# Substitution series for a minibinder against SufU

The target is the zinc-dependent sulfurtransferase SufU.

Target sequence: MNVEDMYQEIILDHYREKHHAGLREDFTAQVTQVNPSCGDELLLRLHLDGERIRDISYDAVGCSISQASTSVMTDLVIGKTVEEAQQLYRGFQEMMRSHGDQSLDEDLYEDAVAFEGVAKLMARVKCAMLGWSALEESLMEAEQNSDTASAGAPTKGETA

Starting binder: PNFEGMTYDELLEYFRREIRELAGDEELGERAFALLLEILADAAEREAAGVRGAGRRFTYRRFIRSQVKIFRFYMRYLAKRVARAQ

Structure prediction before any mutation:
Amino acid sequence: MNVEDMYQEIILDHYREKHHAGLREDFTAQVTQVNPSCGDELLLRLHLDGERIRDISYDAVGCSISQASTSVMTDLVIGKTVEEAQQLYRGFQEMMRSHGDQSLDEDLYEDAVAFEGVAKLMARVKCAMLGWSALEESLMEAEQNSDTASAGAPTKGETA
Amino acid sequence: PNFEGMTYDELLEYFRREIRELAGDEELGERAFALLLEILADAAEREAAGVRGAGRRFTYRRFIRSQVKIFRFYMRYLAKRVARAQ
Repeated sequence: MNVEDMYQEIILDHYREKHHAGLREDFTAQVTQVNPSCGDELLLRLHLDGERIRDISYDAVGCSISQASTSVMTDLVIGKTVEEAQQLYRGFQEMMRSHGDQSLDEDLYEDAVAFEGVAKLMARVKCAMLGWSALEESLMEAEQNSDTASAGAPTKGETA
Repeated sequence: PNFEGMTYDELLEYFRREIRELAGDEELGERAFALLLEILADAAEREAAGVRGAGRRFTYRRFIRSQVKIFRFYMRYLAKRVARAQ
């Protein structure tokens, strides 16, 4: 067994286990991301408590790479601050854009390190980025909602 | 710990102890350590080939950092496998 085999097993674990999947009604922002090349679709709900990510829930269809990457991302960012999550997003994006030439710090990225091999597969980069792009969009939307007052903002889905 | 201040034998003994503790079983711990050694050896061979082909400088510090990175990820991998066996 080599490093790439070990990475692939971790990716398959996340694909099967789908951490934090299933839409939850308590959310601050909701976004949709698609990758037509792989048939990937993701609906993601962000729940903030002040500046901290209290929860992320999602409903995903598509390839194993997009679903595994979303599962890994939720493990990393739930409990983090918005700023910390944005730094994680940028670092993961930079690694993917470098096609694995820039490595990830294992202490910060944990299971996401398994995607260093995926970065070398040009056709799969968008798959790996889908959940991370949804995260960044949801954080920007939550900031926008806070700046412009909360009327009409995505919420639990029921309002009085 | 100061991994870069260790000899390679000391580093491998540290890895062995950590794996044995995580596995909770001597036989499983030895098999898990043997698997890590296989992974580390393959990674070392690939790094050596890359240095020769690219003209990059080999340093002991860079090598140890790479080996420790693999070990840390392997511990995460192993923890998941041990949890499933229980």

All structures and binding changes here are computed predictions, unchecked by experiment.

## 1. F73L

F73L, in binder helix 3, ranks lower than the starting design, which remains the baseline. The phenylalanine ring lies against target M6, Y7, I10, D111, V113 and A114, a mostly hydrophobic patch. Leucine keeps Y7, I10 and V113 but loses the rest. Binder I70 picks up target M6, apparently without making up for the looser fit in this candidate.

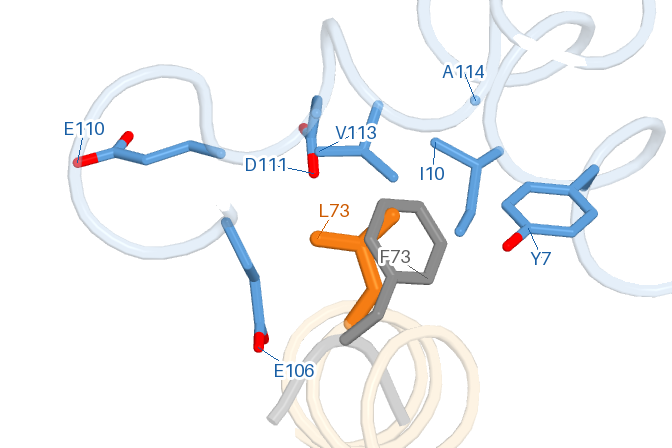
F73L, with the old side chain in gray, the new one in orange and target residues, including Y7, I10 and V113, in blue. These views use one predicted model apiece and draw its polar contacts as dashes; a bond that most other predictions lack is treated as absent in the text.

## 2. F73V

F73V is predicted to diminish binding sharply and is set aside. The short, branched valine reaches only target Y7 and V113, probably leaving the patch underfilled. Binder E38 also loses its hydrogen bond to the target M1 backbone, and binder R76 its salt bridge to target D111.

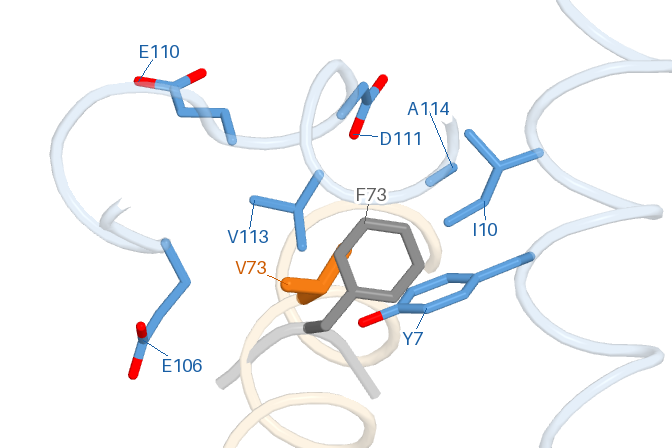
F73V beside target Y7, I10, V113 and A114.

## 3. G50R and R72K

Together, G50R in helix 2 and R72K in helix 3 are predicted to boost binding. Glycine 50 has no lasting contact with the target, whereas arginine rests against target D101 and hydrogen-bonds to its backbone. Lysine 72 keeps the old arginine's contact with target E106 and adds a salt bridge to D107. Binder D42 and R46 also engage target V3.

Both new side chains put positive charge beside acidic target residues, a plausible source of the gain, though neither is tested alone. The baseline now carries both substitutions.

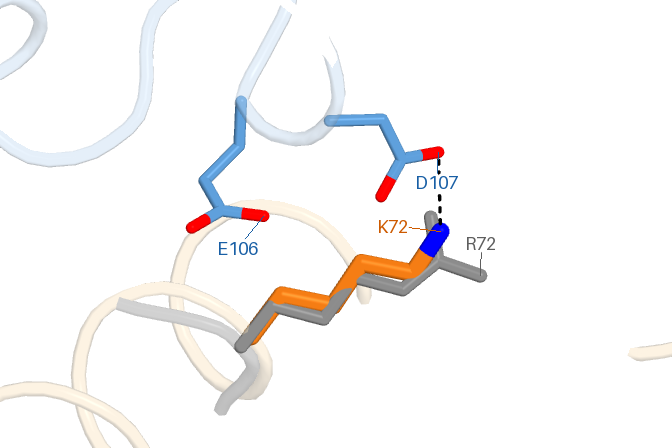
R72K with target E106 and D107.

## 4. K69Y

K69Y, in helix 3, is predicted to destabilize the complex severely, so the baseline stands. The lysine hydrogen-bonds to the backbone of target L104, leans on V113 and forms a salt bridge with E116. A neutral, rigid ring cannot supply that charge pairing, which may explain the drop. The candidate cannot be placed reliably on the target, leaving its own contacts unknown.

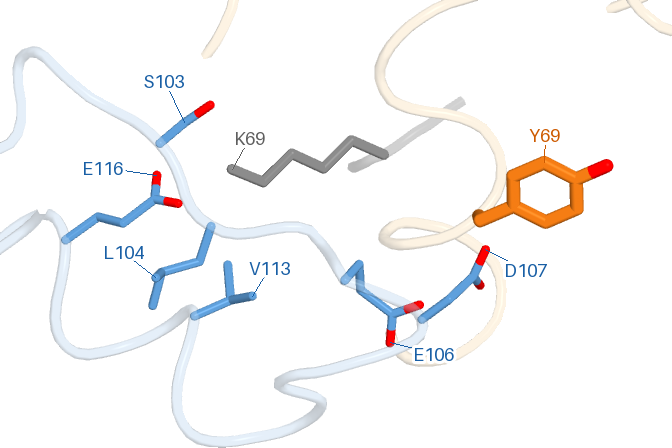
K69Y laid onto the earlier design's pose, near target L104, V113 and E116.

## 5. I39L and K69V

The candidate with I39L in helix 2 and K69V in helix 3 ranks far lower and is dropped. Leucine 39 preserves the isoleucine's contacts with target M1, V3 and M6 and adds N2. Valine 69 gives up the lysine's interactions and only grazes target E106. Losing the lysine is the likelier cause, although the paired substitutions cannot be separated.

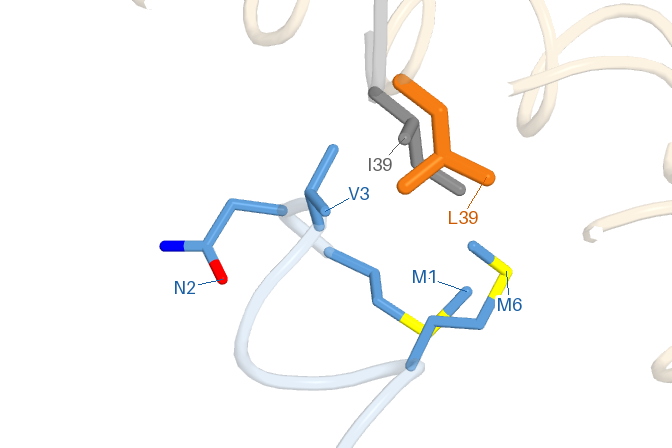
I39L among target M1, N2, V3 and M6.

## 6. R81V

R81V, near the end of helix 3, is predicted to diminish binding greatly. Arginine forms salt bridges with target E9 and D13, which lie a helical turn apart, while valine finds no stable partner. This acidic stretch seems to need a long, positive side chain. The baseline keeps R81.

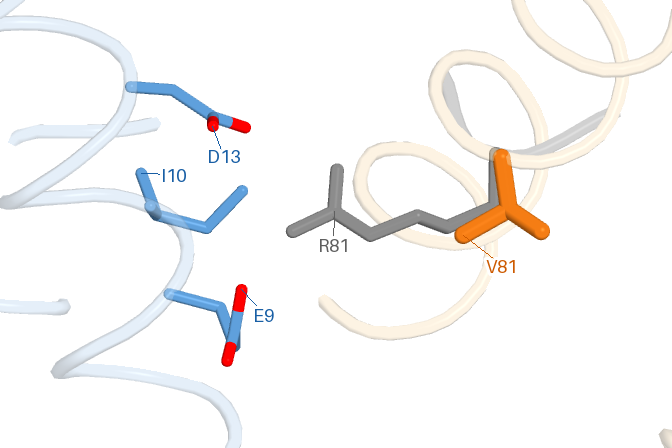
R81V with target E9, I10 and D13.

## 7. E38Y

With E38Y in helix 2, the design ranks far lower, and the glutamate stays. Its carboxylate accepts a hydrogen bond from the backbone of target M1, at the very start of the chain. A bulky, uncharged tyrosine may suit that spot poorly, but there is no dependable model of the bound candidate to check this against.

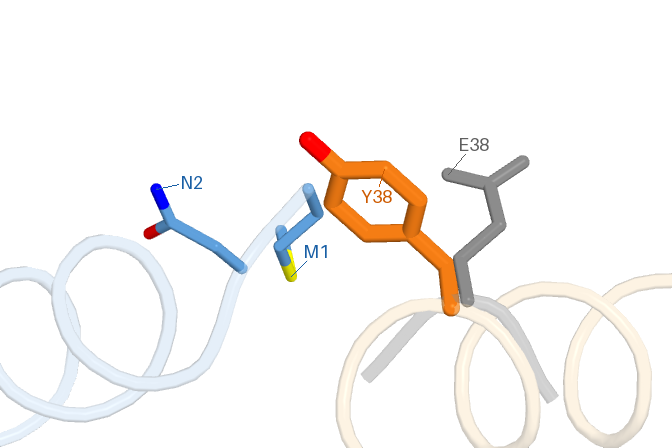
E38Y superimposed on the earlier design's pose, beside target M1 and N2.

## 8. F73A

F73A is predicted to destabilize the complex strongly and is not kept. Alanine leaves only a methyl group where the ring spans the patch between target M6, Y7 and I10 on one side and V113 and A114 on the other. The bound arrangement is uncertain, but lost hydrophobic contact would fit both this result and the valine one.

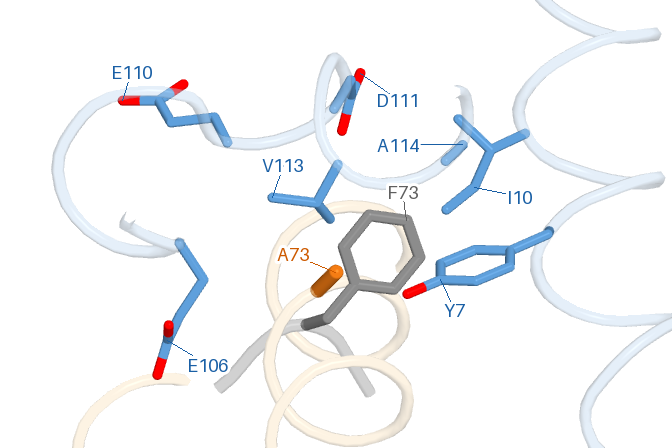
F73A with target Y7, I10, V113 and A114.

## 9. Y77F and K80R

Combining Y77F and K80R in helix 3 is predicted to diminish binding steeply, leaving the baseline unchanged. Binder Y77 touches target M1, M6, E9 and I10 and hydrogen-bonds to E9. Binder K80 lies along target I10 and pairs with D111.

Phenylalanine lacks the hydroxyl for that hydrogen bond, and arginine carries its charge on a broader head. Either change could matter, and the modelled complex is too uncertain to say which.

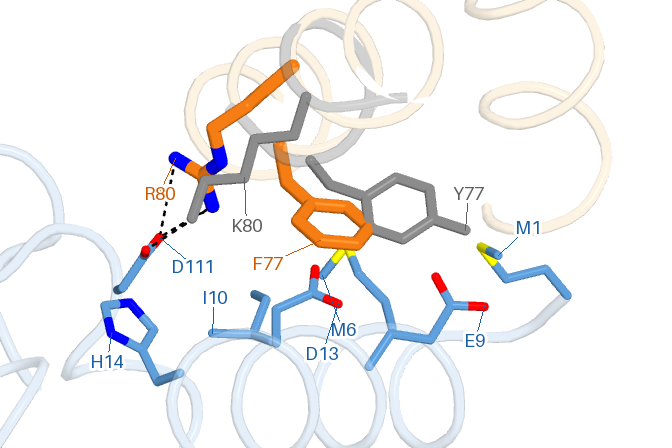
Y77F and K80R with target M6, E9, I10 and D111.

## 10. R50K and F73V

R50K with F73V ranks far below the baseline, and neither is retained. Lysine 50 loses the arginine's hold on target D101, and valine 73 meets only target V113. The binder shifts, with its L35 and E38 losing their contacts with target M1. Valine's earlier result suggests that an underfilled patch contributes, while the lysine's share is unresolved.

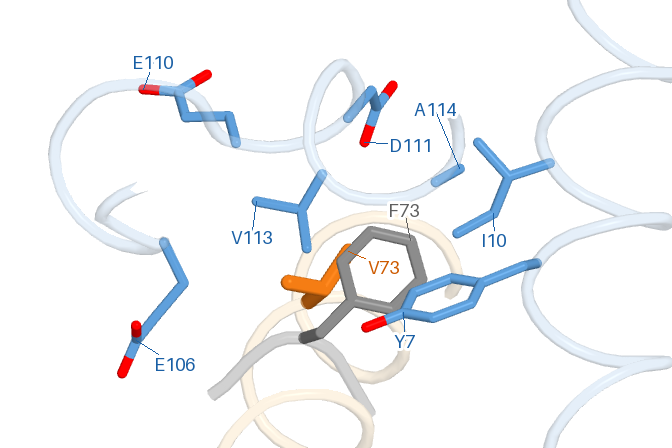
F73V shown with target Y7, I10, D111 and V113.

## 11. E38R and D42L

The helix 2 substitutions E38R and D42L are predicted to destabilize the complex greatly and are discarded. In the baseline, binder E38 and D42 hydrogen-bond to the backbone of target M1 and V3, respectively, and D42 also touches target N2. Arginine 38 merely brushes M1, and leucine 42 makes no persistent contact. Neither side chain can accept a hydrogen bond as a carboxylate does, which probably loosens the grip on the target's N-terminus.

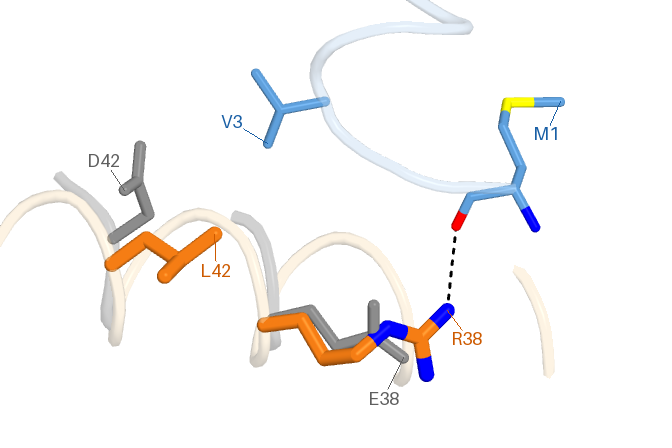
E38R and D42L near target M1 and V3, with the old binder laid onto the new pose.

## 12. K69A and F73Y

K69A plus F73Y ranks much lower, so the baseline holds. Alanine cannot reproduce the lysine's bonds to target L104 and E116, and tyrosine would bring a polar hydroxyl to the largely nonpolar patch around target I10 and V113. No trustworthy binding geometry emerges, and the pair says little about tyrosine alone.

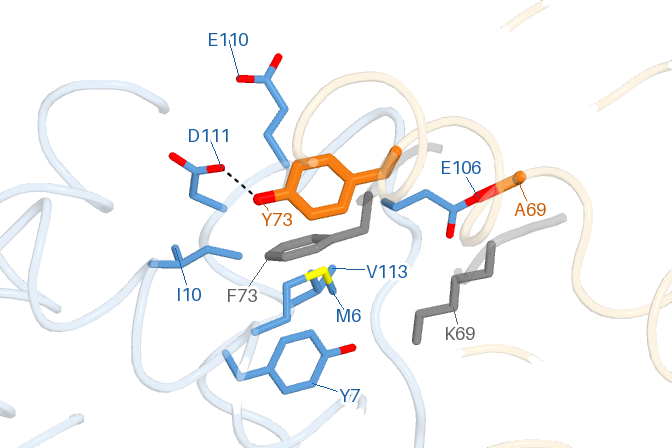
F73Y and K69A, with target M6, Y7, I10, E106 and V113.

## 13. F73L

F73L, now made alongside the baseline's R50 and K72, is predicted to boost binding. Leucine gives up the ring's contacts with target D111 and A114 but holds M6, Y7, I10 and V113. Binder I39, D42 and K69 gain contacts with target N2, V3 and E106, respectively. Meanwhile, binder R50 loses its hydrogen bond to target D101, and binder K80 leaves target I10 and D111.

The same substitution ranks lower in candidate 1, where leucine misses M6. It may sit better in this background, though the contacts do not show how R50 or K72 would bring that about. F73L joins the baseline.

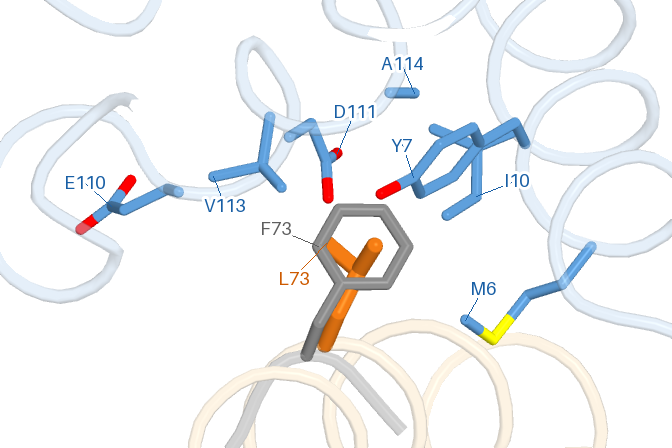
F73L among target M6, Y7, I10 and V113.

## 14. L35T and G53R

L35T and G53R, both in helix 2, leave predicted binding essentially unchanged and are not carried forward. Threonine 35 touches target M1 as leucine does. Where glycine 53 has no steady partner, arginine forms a salt bridge with target D101 but also approaches the positive target K120. That repulsion, along with the loss of binder Y77's hydrogen bond to target E9, may cancel the gain.

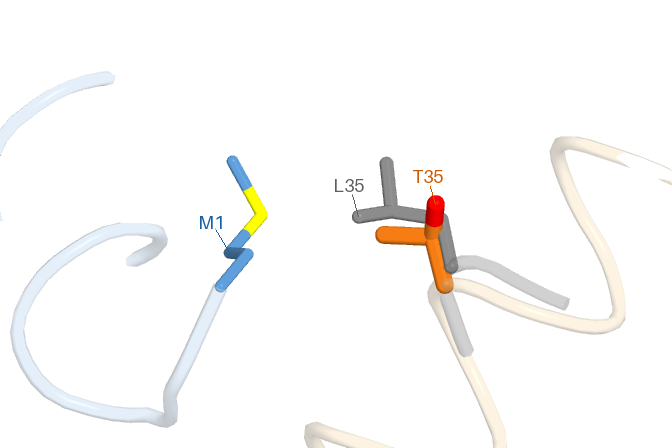
L35T next to target M1.

## 15. I70L and R81N

I70L and R81N, in helix 3, are predicted to diminish binding heavily, and the baseline stays. Isoleucine 70 contacts target V3 and M6, while leucine keeps only V3. Asparagine 81 loses the salt bridges to target E9 and D13. Helix 2 also sheds some packing against target M1 and V3. The result echoes R81V, although I70L may add to it.

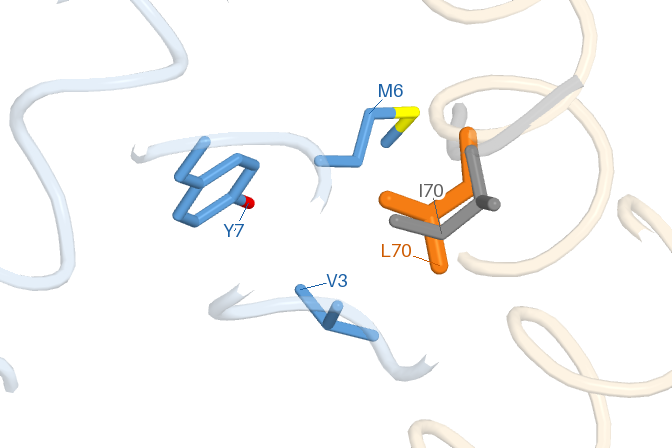
I70L with target V3, M6 and Y7.

## The top-ranked design

Candidate 13, carrying G50R, R72K and F73L, is the best overall. It ranks far higher than the start, and its interface is predicted with confidence.

Final binder: PNFEGMTYDELLEYFRREIRELAGDEELGERAFALLLEILADAAEREAARVRGAGRRFTYRRFIRSQVKIFKLYMRYLAKRVARAQ

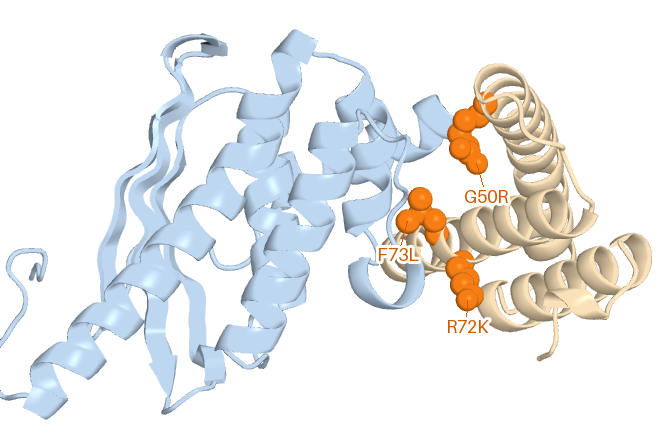
The final complex, with the target in pale blue, the binder in pale orange and side chains that differ from the start as orange spheres.

## What SufU wants from a binder

The predictions favor a hydrophobic center with charged edges. Binder position 73 needs a sizeable nonpolar side chain against target M6, Y7, I10 and V113. Leucine or phenylalanine ranks higher depending on the surrounding sequence, so a substitution can be worth retesting after other changes. Valine and alanine appear too small. Binder I39, I70, Y74 and Y77 complete the modelled packing around target M6.

Along helix 3, long, positive side chains are favored opposite the target's acidic residues. The evidence is strongest for binder K69, facing target E116, and binder R81, facing target E9 and D13: every candidate that replaces either ranks far lower. Binder K72, R76, K80 and R84 also form salt bridges in the final model. R50 and K72 are supported only as a pair, and R50 has no steady target contact in that model.

On helix 2, the predictions favor keeping binder E38 and D42 as hydrogen-bond acceptors for the target's N-terminal backbone. They argue against swapping these for bulky side chains without a carboxylate, and against assuming that conservative changes are safe, since Y77F with K80R also ranks far lower.